Scientist: An arginine stands at the start of a helix in our target, an LpdD-like chaperone-like domain-containing protein from Hungatella, and a 64-residue minibinder is modelled against it.

The target sequence is MFEELMDFTMTGHGVSVQFRVLRMGTDCLVLAAGGDTGHIGAIAFGDRDECLSNAREGHREGVVTELIYRELESVVPGGLAVLAGIHVDGITKEQITGVIALCEEGAHRIAAGLRQDQKEEKGGNQNG

The starting binder, our first baseline, is GKLRDSNPDLSEKEKQEIRDFIIEFIKEYGDPQFFEVRRAVTKRFNVKPDTKALIFIYLPMMSQ

Computed backbone of the complex, before any changes:
Amino acid sequence: MFEELMDFTMTGHGVSVQFRVLRMGTDCLVLAAGGDTGHIGAIAFGDRDECLSNAREGHREGVVTELIYRELESVVPGGLAVLAGIHVDGITKEQITGVIALCEEGAHRIAAGLRQDQKEEKGGNQNG
Amino acid sequence: GKLRDSNPDLSEKEKQEIRDFIIEFIKEYGDPQFFEVRRAVTKRFNVKPDTKALIFIYLPMMSQ
């Protein structure tokens, strides 16, 4: 059984990134989709020390999956998987920087939400 | 985070050494993914580089 914890969109710099966060027991799945269309370009997966990281040829989303992974690895008690697909036709340097900023801000918001959920989880195990 | 990050205060000299290494790595390896560069930097310098700092070194070199 899994539970959807968060679904929100960060917008700025002429781009948008939607985040979805699911809990599977002590494990967590994060999806980040954005730009002109969503897809899966990269994954970071592990349980704190070393993550398995890979990306499809020609895709650079590995930078954001690892960024998000590193922000969240200390907050998730079990396994963490981050998948991302962010594509902008004719992306500018400003938009690239913007995507990184949105993913960092999104990861911070996810971390805060996960910390809050863990406080409530100690009081009630039904959410997991 | 604090567990796997490099010291974010890498000196400008250390950052330049990492940048020069990445240039050489890209010339030798072709079109590396970010995780390949991260692992190579960690192995070469015995550091856990700050992920955001490494991203901003890596992306300009790859995107042309």
């Amino acid at each position: 059984m899994f539970e959807e914890l968060m679904d929100f969109t960060m917008t700025g710099h002429g781009v948008s990134v939607q985040f979805r966060v699911l809990r599977m027991g002590t494990d967590c799945l994060v999806l980040a989709a954005g730009g002109d269309t969503g897809h899966i370009g990269a994954i970071a997966f592990g349980d704190r020390d070393e993550c398995l990281s890979n990306a499809r040829e020609g895709h650079r989303e590995g930078v954001v999956t690892e960024l998000i992974y590193r922000e969240l690895e200390s907050v998730v008690p079990g396994g963490l998987a981050v998948l991302a697909g962010i594509h902008v036709d004719g992306i500018t340097k400003e938009q690239i920087t913007g995507v990184i900023a949105l993913c960092e801000e999104g990861a911070h918001r996810i971390a805060a939400g996960l910390r809050q959920d863990q406080k409530e989880e100690k009081g009630g195990n039904q959410n997991g | 985070g604090k567990l796997r990050d490099s010291n974010p205060d890498l000196s400008e000299k250390e950052k330049q050494e990492i940048r020069d290494f990445i240039i050489e790595f890209i010339k030798e390896y072709g079109d590396p993914q970010f995780f390949e560069v991260r692992r190579a930097v960690t192995k070469r310098f015995n550091v856990k580089p700050d992920t955001k700092a490494l991203i901003f070194i890596y992306l300009p070199m790859m995107s042309q």

Colleague: That arginine is target Arg60, and its helix continues through Val63, Glu66, Leu67 and Arg70. Every structure and outcome here is computed, and none comes from measurement.

Scientist: Start with Arg4Ile/Phe35Leu. The binder's loop residue Arg4 has no stable contact, while Phe35 in helix 2 rests on target Ser53 and Asn54. Would this mutant outcompete the baseline?

Colleague: No, it is predicted to lose. No reliable bound arrangement emerges. Leucine may cover that strand less well than a flat ring.

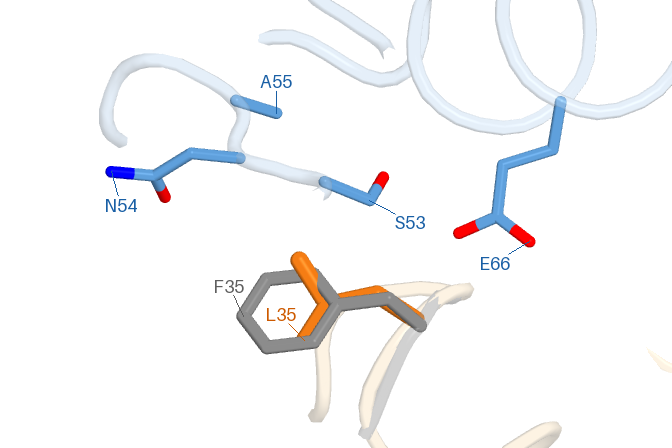
Phe35Leu with target Ser53, Asn54, Ala55 and Glu66, the old side chain gray, the new orange and the target residues blue. Each close-up shows one of several predicted models, with close polar atoms joined by dashes; only those that persist from model to model count as bonds in the text.

Scientist: Next is Gln33Tyr/Phe34Met/Ile55Leu. Loop residue Gln33 hydrogen-bonds to the target backbone at Arg56 and His59. Phe34 in helix 2 and Ile55 in helix 3 both touch target Val63. Does binding match, exceed or fall short of the baseline's?

Colleague: It falls far short in the prediction, with no dependable placement. Shape may matter, since methionine and leucine are still hydrophobic, but Tyr33 could also be responsible.

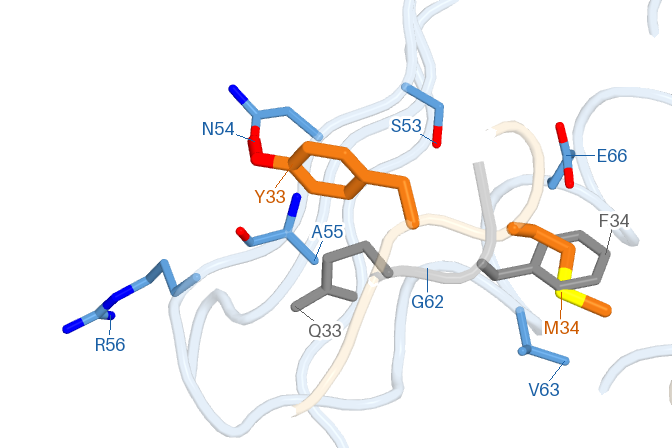
Gln33Tyr/Phe34Met with target Ala55, Arg56, Val63 and Glu66.

Scientist: What's Gln33Tyr/Leu59Trp likely to do? It changes that glutamine again, and Leu59 in helix 3 lies against target Val63 and Ile100.

Colleague: Greatly diminish predicted binding. The docking is uncertain, though either bulky ring might crowd the interface.

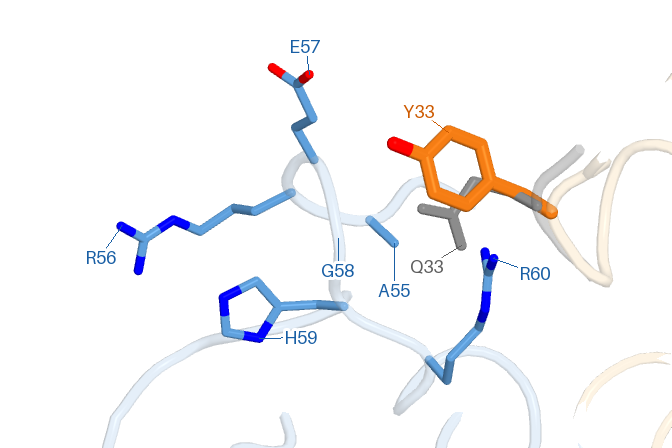
Gln33Tyr with target Ala55 through Arg60.

Scientist: Arg4Tyr/Ile55Trp replaces the unengaged arginine and the isoleucine on target Val63 and Leu67. Does it strengthen or weaken the complex?

Colleague: It weakens the modelled complex severely, leaving no trustworthy pose. Tryptophan may be too large there.

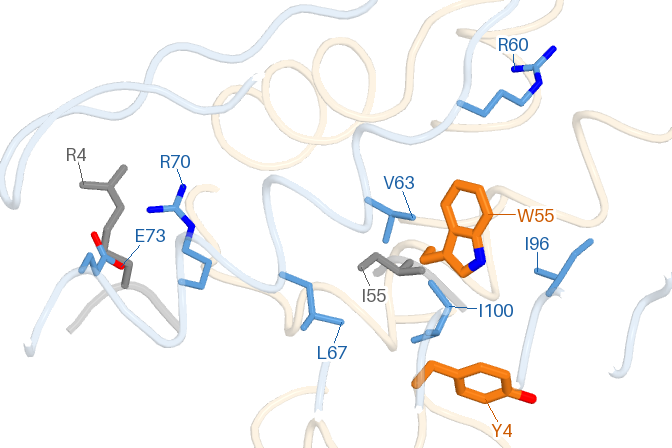
Arg4Tyr/Ile55Trp with target Val63, Leu67, Arg70 and Ile100.

Scientist: Ile22Ala/Ile55Thr/Ser63Leu alters that same isoleucine, plus helix 1 and tail positions without lasting contacts. With only these differences, would binding stay the same?

Colleague: No, it is expected to decrease. Thr55 touches target Val63 and Ile100 but leaves Leu67, Leu63 reaches target Ile96, and Gln33 switches hydrogen-bond partners. Polar threonine may suit this hydrophobic patch poorly.

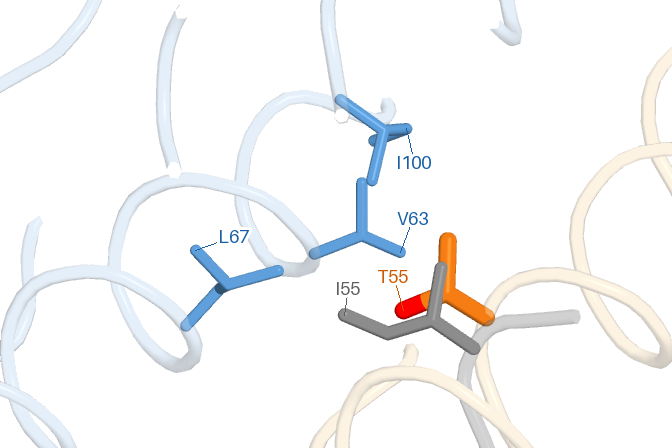
Ile55Thr with target Val63, Leu67 and Ile100.

Scientist: In helix 2, Phe34 covers target Gly62, Val63 and Glu66, while Arg39 grazes target Cys51. Would Phe34Asn/Arg39Thr beat the baseline?

Colleague: No, it is predicted to lose badly. Its position is unresolved, but asparagine plausibly cannot replace the ring's nonpolar surface.

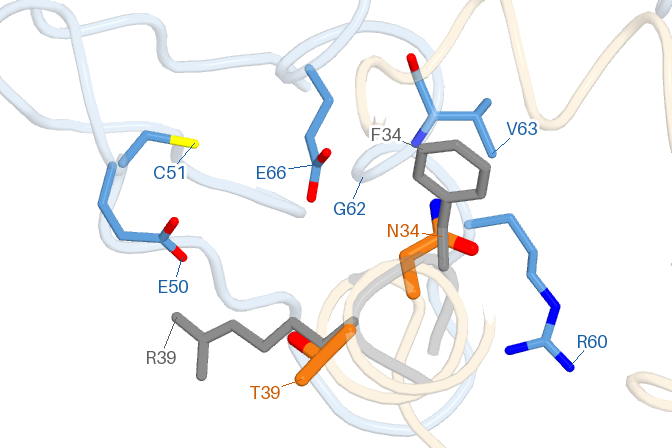
Phe34Asn/Arg39Thr laid onto the baseline pose, with target Cys51, Gly62, Val63 and Glu66.

Scientist: Asp31Val/Arg38Lys/Leu59Ile changes the leucine on target Val63 and Ile100 and two salt bridges: loop Asp31 to target Arg60, and helix 2's Arg38 to target Glu66. Is binding retained, exceeded or reduced?

Colleague: Sharply reduced, by prediction, with no convincing pose. Valine cannot form a salt bridge, which is one possible cause.

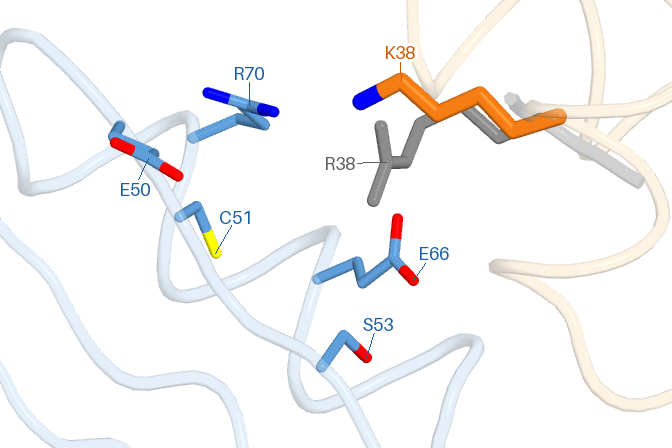
Arg38Lys with target Cys51, Ser53, Glu66 and Arg70.

Scientist: What should Arg38Gln/Leu59Glu do, replacing that same bridging arginine and packed leucine?

Colleague: Likely cut computed binding drastically. No pose is reliable, but removing a charge pair and putting a carboxylate against hydrophobic residues could both hurt.

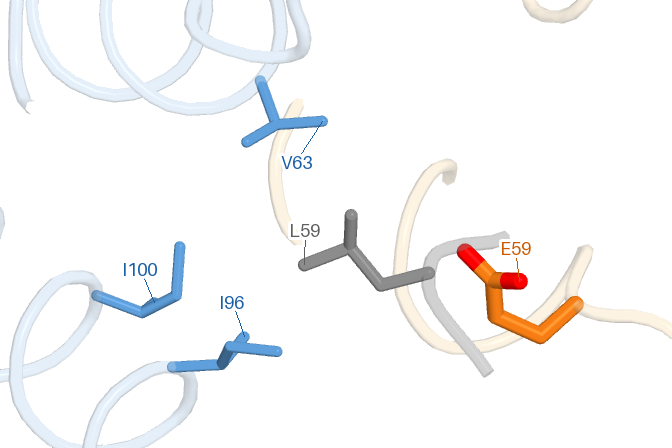
Leu59Glu laid onto the baseline pose, with target Val63, Ile96 and Ile100.

Scientist: The binder's loop residue Lys48 has no regular partner, and Phe56 in helix 3 touches target Ile100. Does Lys48Arg/Phe56Asn strengthen or weaken the complex?

Colleague: It strengthens the predicted complex and becomes the baseline. Binder Arg48 forms a salt bridge with target Glu73, despite nearby Arg70, while Asn56 makes no persistent contact. Phe35 spreads onto target Ala55, Gly62 and Glu66 as Gln33 and Phe34 shed some contacts. The bridge or the repacking may help, but neither mutation is tested alone.

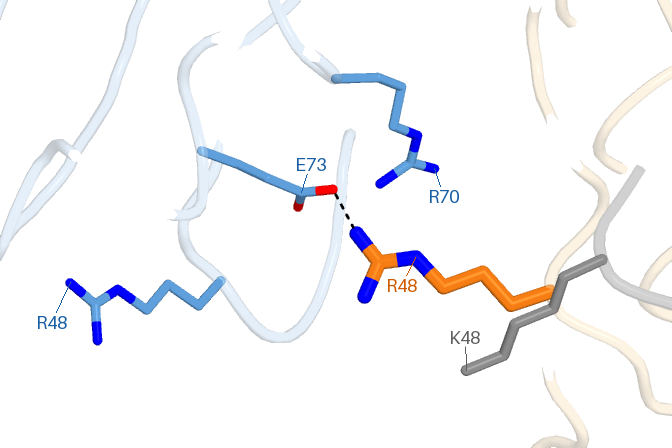
Lys48Arg with target Arg48, Arg70 and Glu73.

Scientist: Phe34Lys/Phe35Gln/Ile55Pro replaces both rings around target Glu66 and the isoleucine on target Val63 and Leu67. Would it outcompete the new baseline?

Colleague: No, it is expected to trail far behind, without a settled pose. Hydrophobic packing probably suffers, and proline may disrupt helix 3.

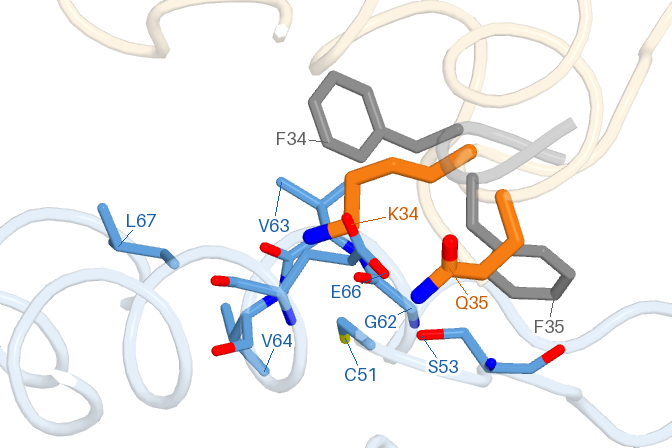
Phe34Lys/Phe35Gln laid onto the baseline pose, with target Ser53, Gly62, Val63 and Glu66.

Scientist: Phe35Leu/Ile55Ser changes that isoleucine and the ring spanning the target's strand and helix. Does it equal, surpass or fall below the baseline?

Colleague: Its predicted binding falls far below. It cannot be placed reliably, perhaps because both smaller side chains leave gaps.

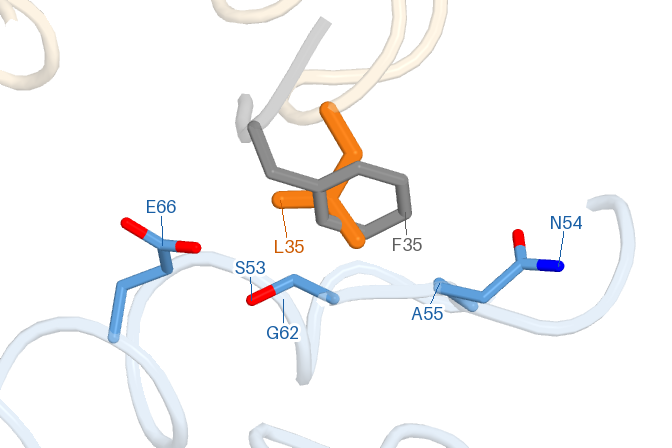
Phe35Leu with target Ser53, Asn54, Ala55, Gly62 and Glu66.

Scientist: What's the likely effect of Ile55Tyr/Ser63Leu/Gln64Met, at the same isoleucine and two free tail residues?

Colleague: Lower predicted binding. Tyr55 touches target Val63, Leu67 and Ile100 and hydrogen-bonds to Glu104. Leu63 meets target Ile96, and Met64 stays free. However, binder Thr51 and Lys52 lose their packing against target Arg70 and Glu104, so the larger ring may unseat helix 3.

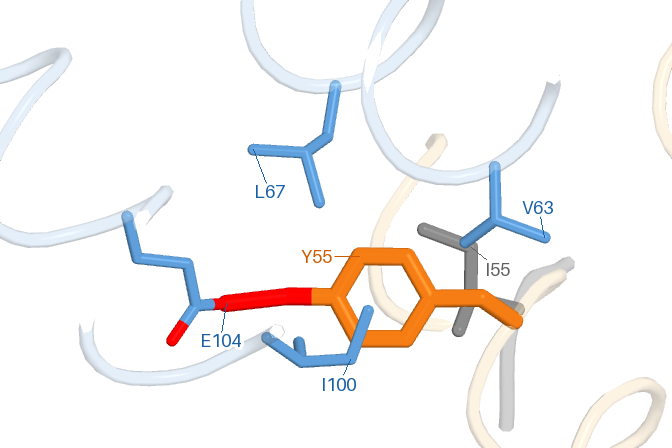
Ile55Tyr with target Val63, Leu67, Ile100 and Glu104.

Scientist: Asp31Gly/Arg48Met replaces the loop residues paired with target Arg60 and Glu73. Is the complex stronger or weaker?

Colleague: Much weaker, as modelled. Gly31 loses contact, Met48 only brushes target Arg70, and binder Arg38 and Thr51 lose some packing. Removing both salt bridges is a plausible cause.

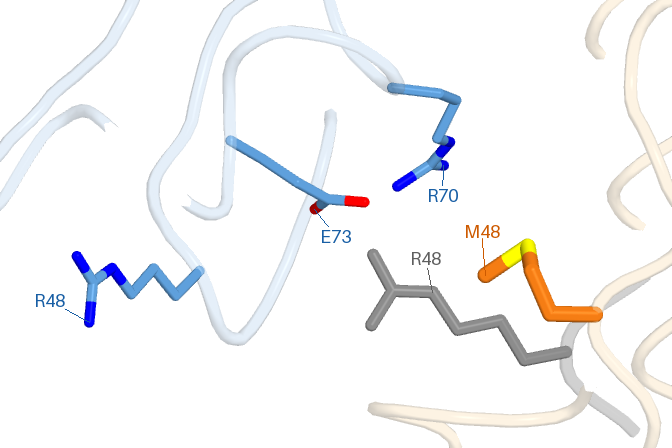
Arg48Met with target Arg48, Arg70 and Glu73.

Scientist: Phe35 reaches from target Ser53 to Glu66, and Arg38 bonds to target Glu66 and the Cys51 backbone. If Phe35Glu/Arg38Asn were the only difference, would binding hold steady?

Colleague: No, predicted binding drops steeply. Glu35 keeps the strand contacts but lies near the negative target Glu66, to which Asn38 offers only a hydrogen bond. Repulsion seemingly replaces attraction, outweighing new contacts elsewhere.

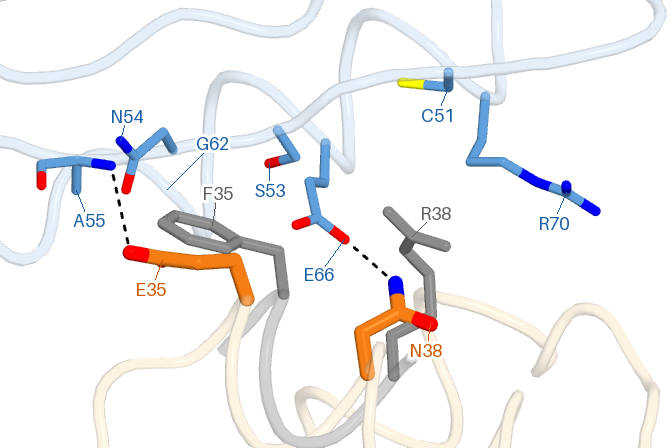
Phe35Glu/Arg38Asn with target Cys51, Ser53, Ala55 and Glu66.

Scientist: In helix 3, Thr51 meets target Arg70 and Ile55 meets target Val63 and Leu67, while tail residue Met62 skims target Arg60. Would Thr51Ala/Ile55Phe/Met62Tyr win against the baseline?

Colleague: No, it is predicted to lose heavily, with no clear docking. Again, a ring at position 55 may fit poorly.

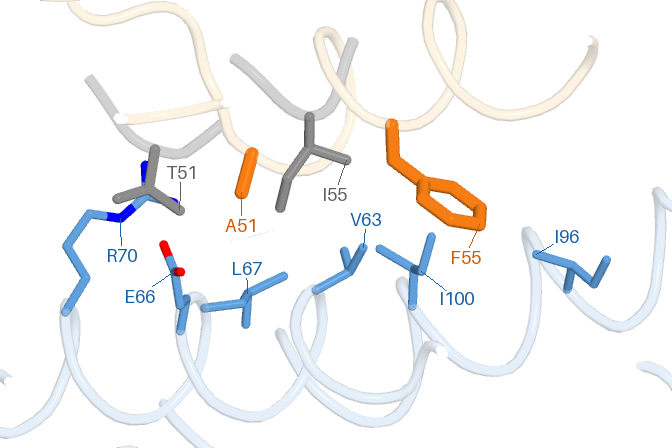
Thr51Ala/Ile55Phe with target Val63, Leu67, Arg70 and Ile100.

Scientist: Phe35Tyr/Lys52Glu/Ser63Asn alters the spanning ring, the helix 3 lysine paired with target Glu104, and the free serine. Does binding hold, rise or fall?

Colleague: It falls a long way in the prediction, and the pose is uncertain. Glu52 could repel target Glu104, and tyrosine's hydroxyl may lack room.

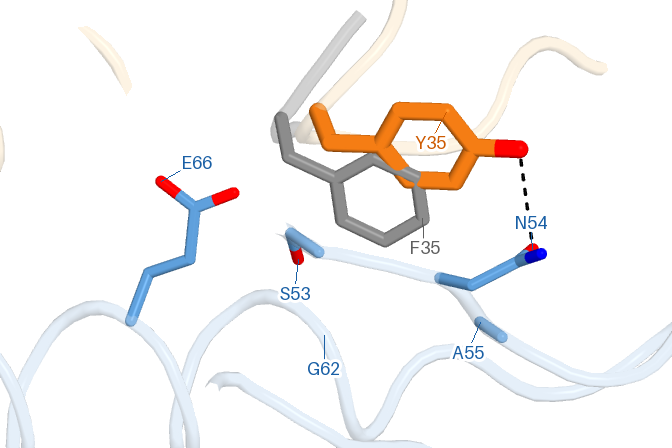
Phe35Tyr with target Ser53, Asn54, Ala55, Gly62 and Glu66.

Scientist: What might Pro32Asp/Arg38Thr/Arg48Ala do? Loop residue Pro32 grazes target Arg60, and the arginines pair with target Glu66 and Glu73.

Colleague: Greatly diminish expected binding. No credible arrangement appears, possibly because neither glutamate keeps its positive partner.

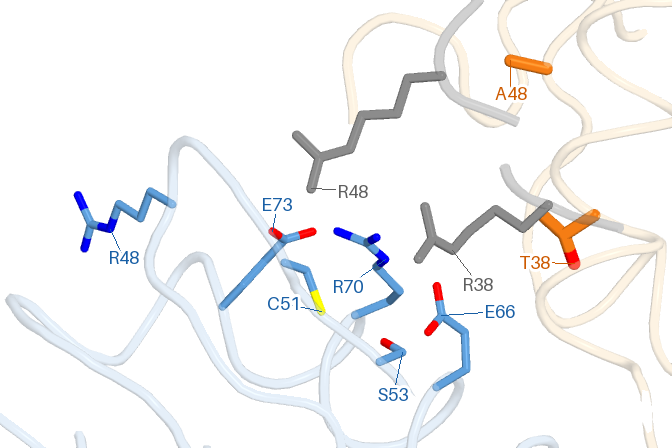
Arg38Thr/Arg48Ala with target Cys51, Glu66, Arg70 and Glu73.

Scientist: Ile22 and Ser63 lack steady contacts, and Arg39 lightly touches target Ser53. Does Ile22Ser/Arg39Tyr/Ser63Asn tighten or loosen the complex?

Colleague: It tightens the predicted complex and is carried forward. Tyr39 hydrogen-bonds to the target's Ser53 backbone, Ser22 stays unengaged, and Asn63 brushes target Arg60. That arginine gains hydrogen bonds with binder Tyr58 and the Pro32 backbone, and Arg38 is no longer near target Arg70. Any of these could contribute.

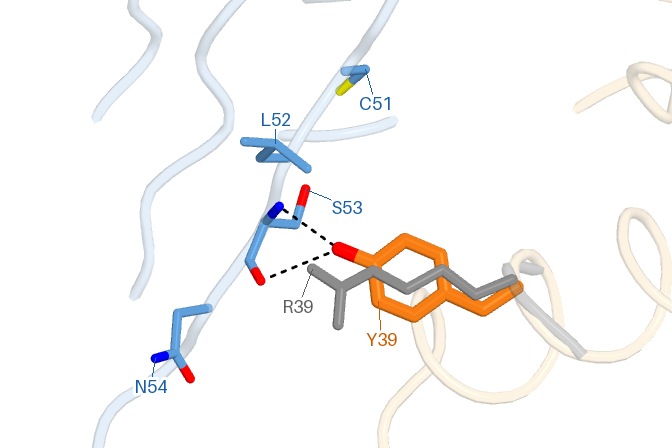
Arg39Tyr with target Cys51 through Asn54.

Scientist: Which design is best overall?

Colleague: That one, with Ile22Ser/Arg39Tyr/Lys48Arg/Phe56Asn/Ser63Asn. It is predicted to bind far better than the start, through a confidently modelled interface.

Its sequence is GKLRDSNPDLSEKEKQEIRDFSIEFIKEYGDPQFFEVRYAVTKRFNVRPDTKALINIYLPMMNQ

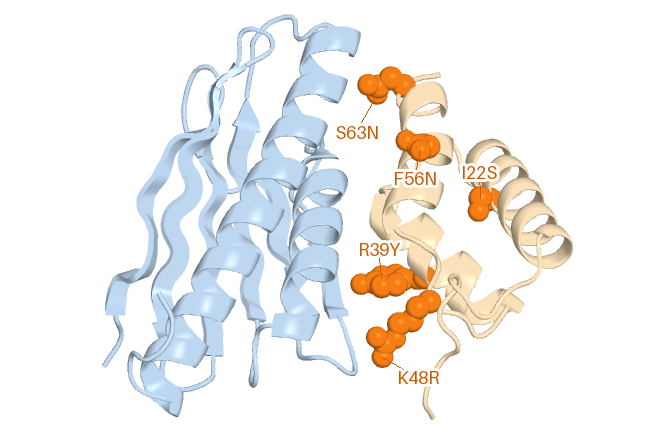
The final complex, target pale blue and binder pale orange, with side chains that differ from the start as orange spheres.

Scientist: So what does this target want from a binder?

Colleague: The predictions favor a closely fitted hydrophobic center: Phe34 and Ile55 on target Val63, Phe35 between the target's strand and helix, and Leu59 on target Ile96 and Ile100. Around it they favor complementary charges, with Asp31, Arg38 and Lys52 facing target Arg60, Glu66 and Glu104 respectively, and hydrogen bonds from Gln33, Tyr39 and Tyr58. Binder Arg48 stays too, although in the final model it lies against target Arg70 and bonds to the target's Arg48 backbone instead of bridging to Glu73.

They disfavor mutants that resize the central side chains, make them polar, or remove or reverse those charges. Since the mutations always come in combination, each single-position preference remains an inference.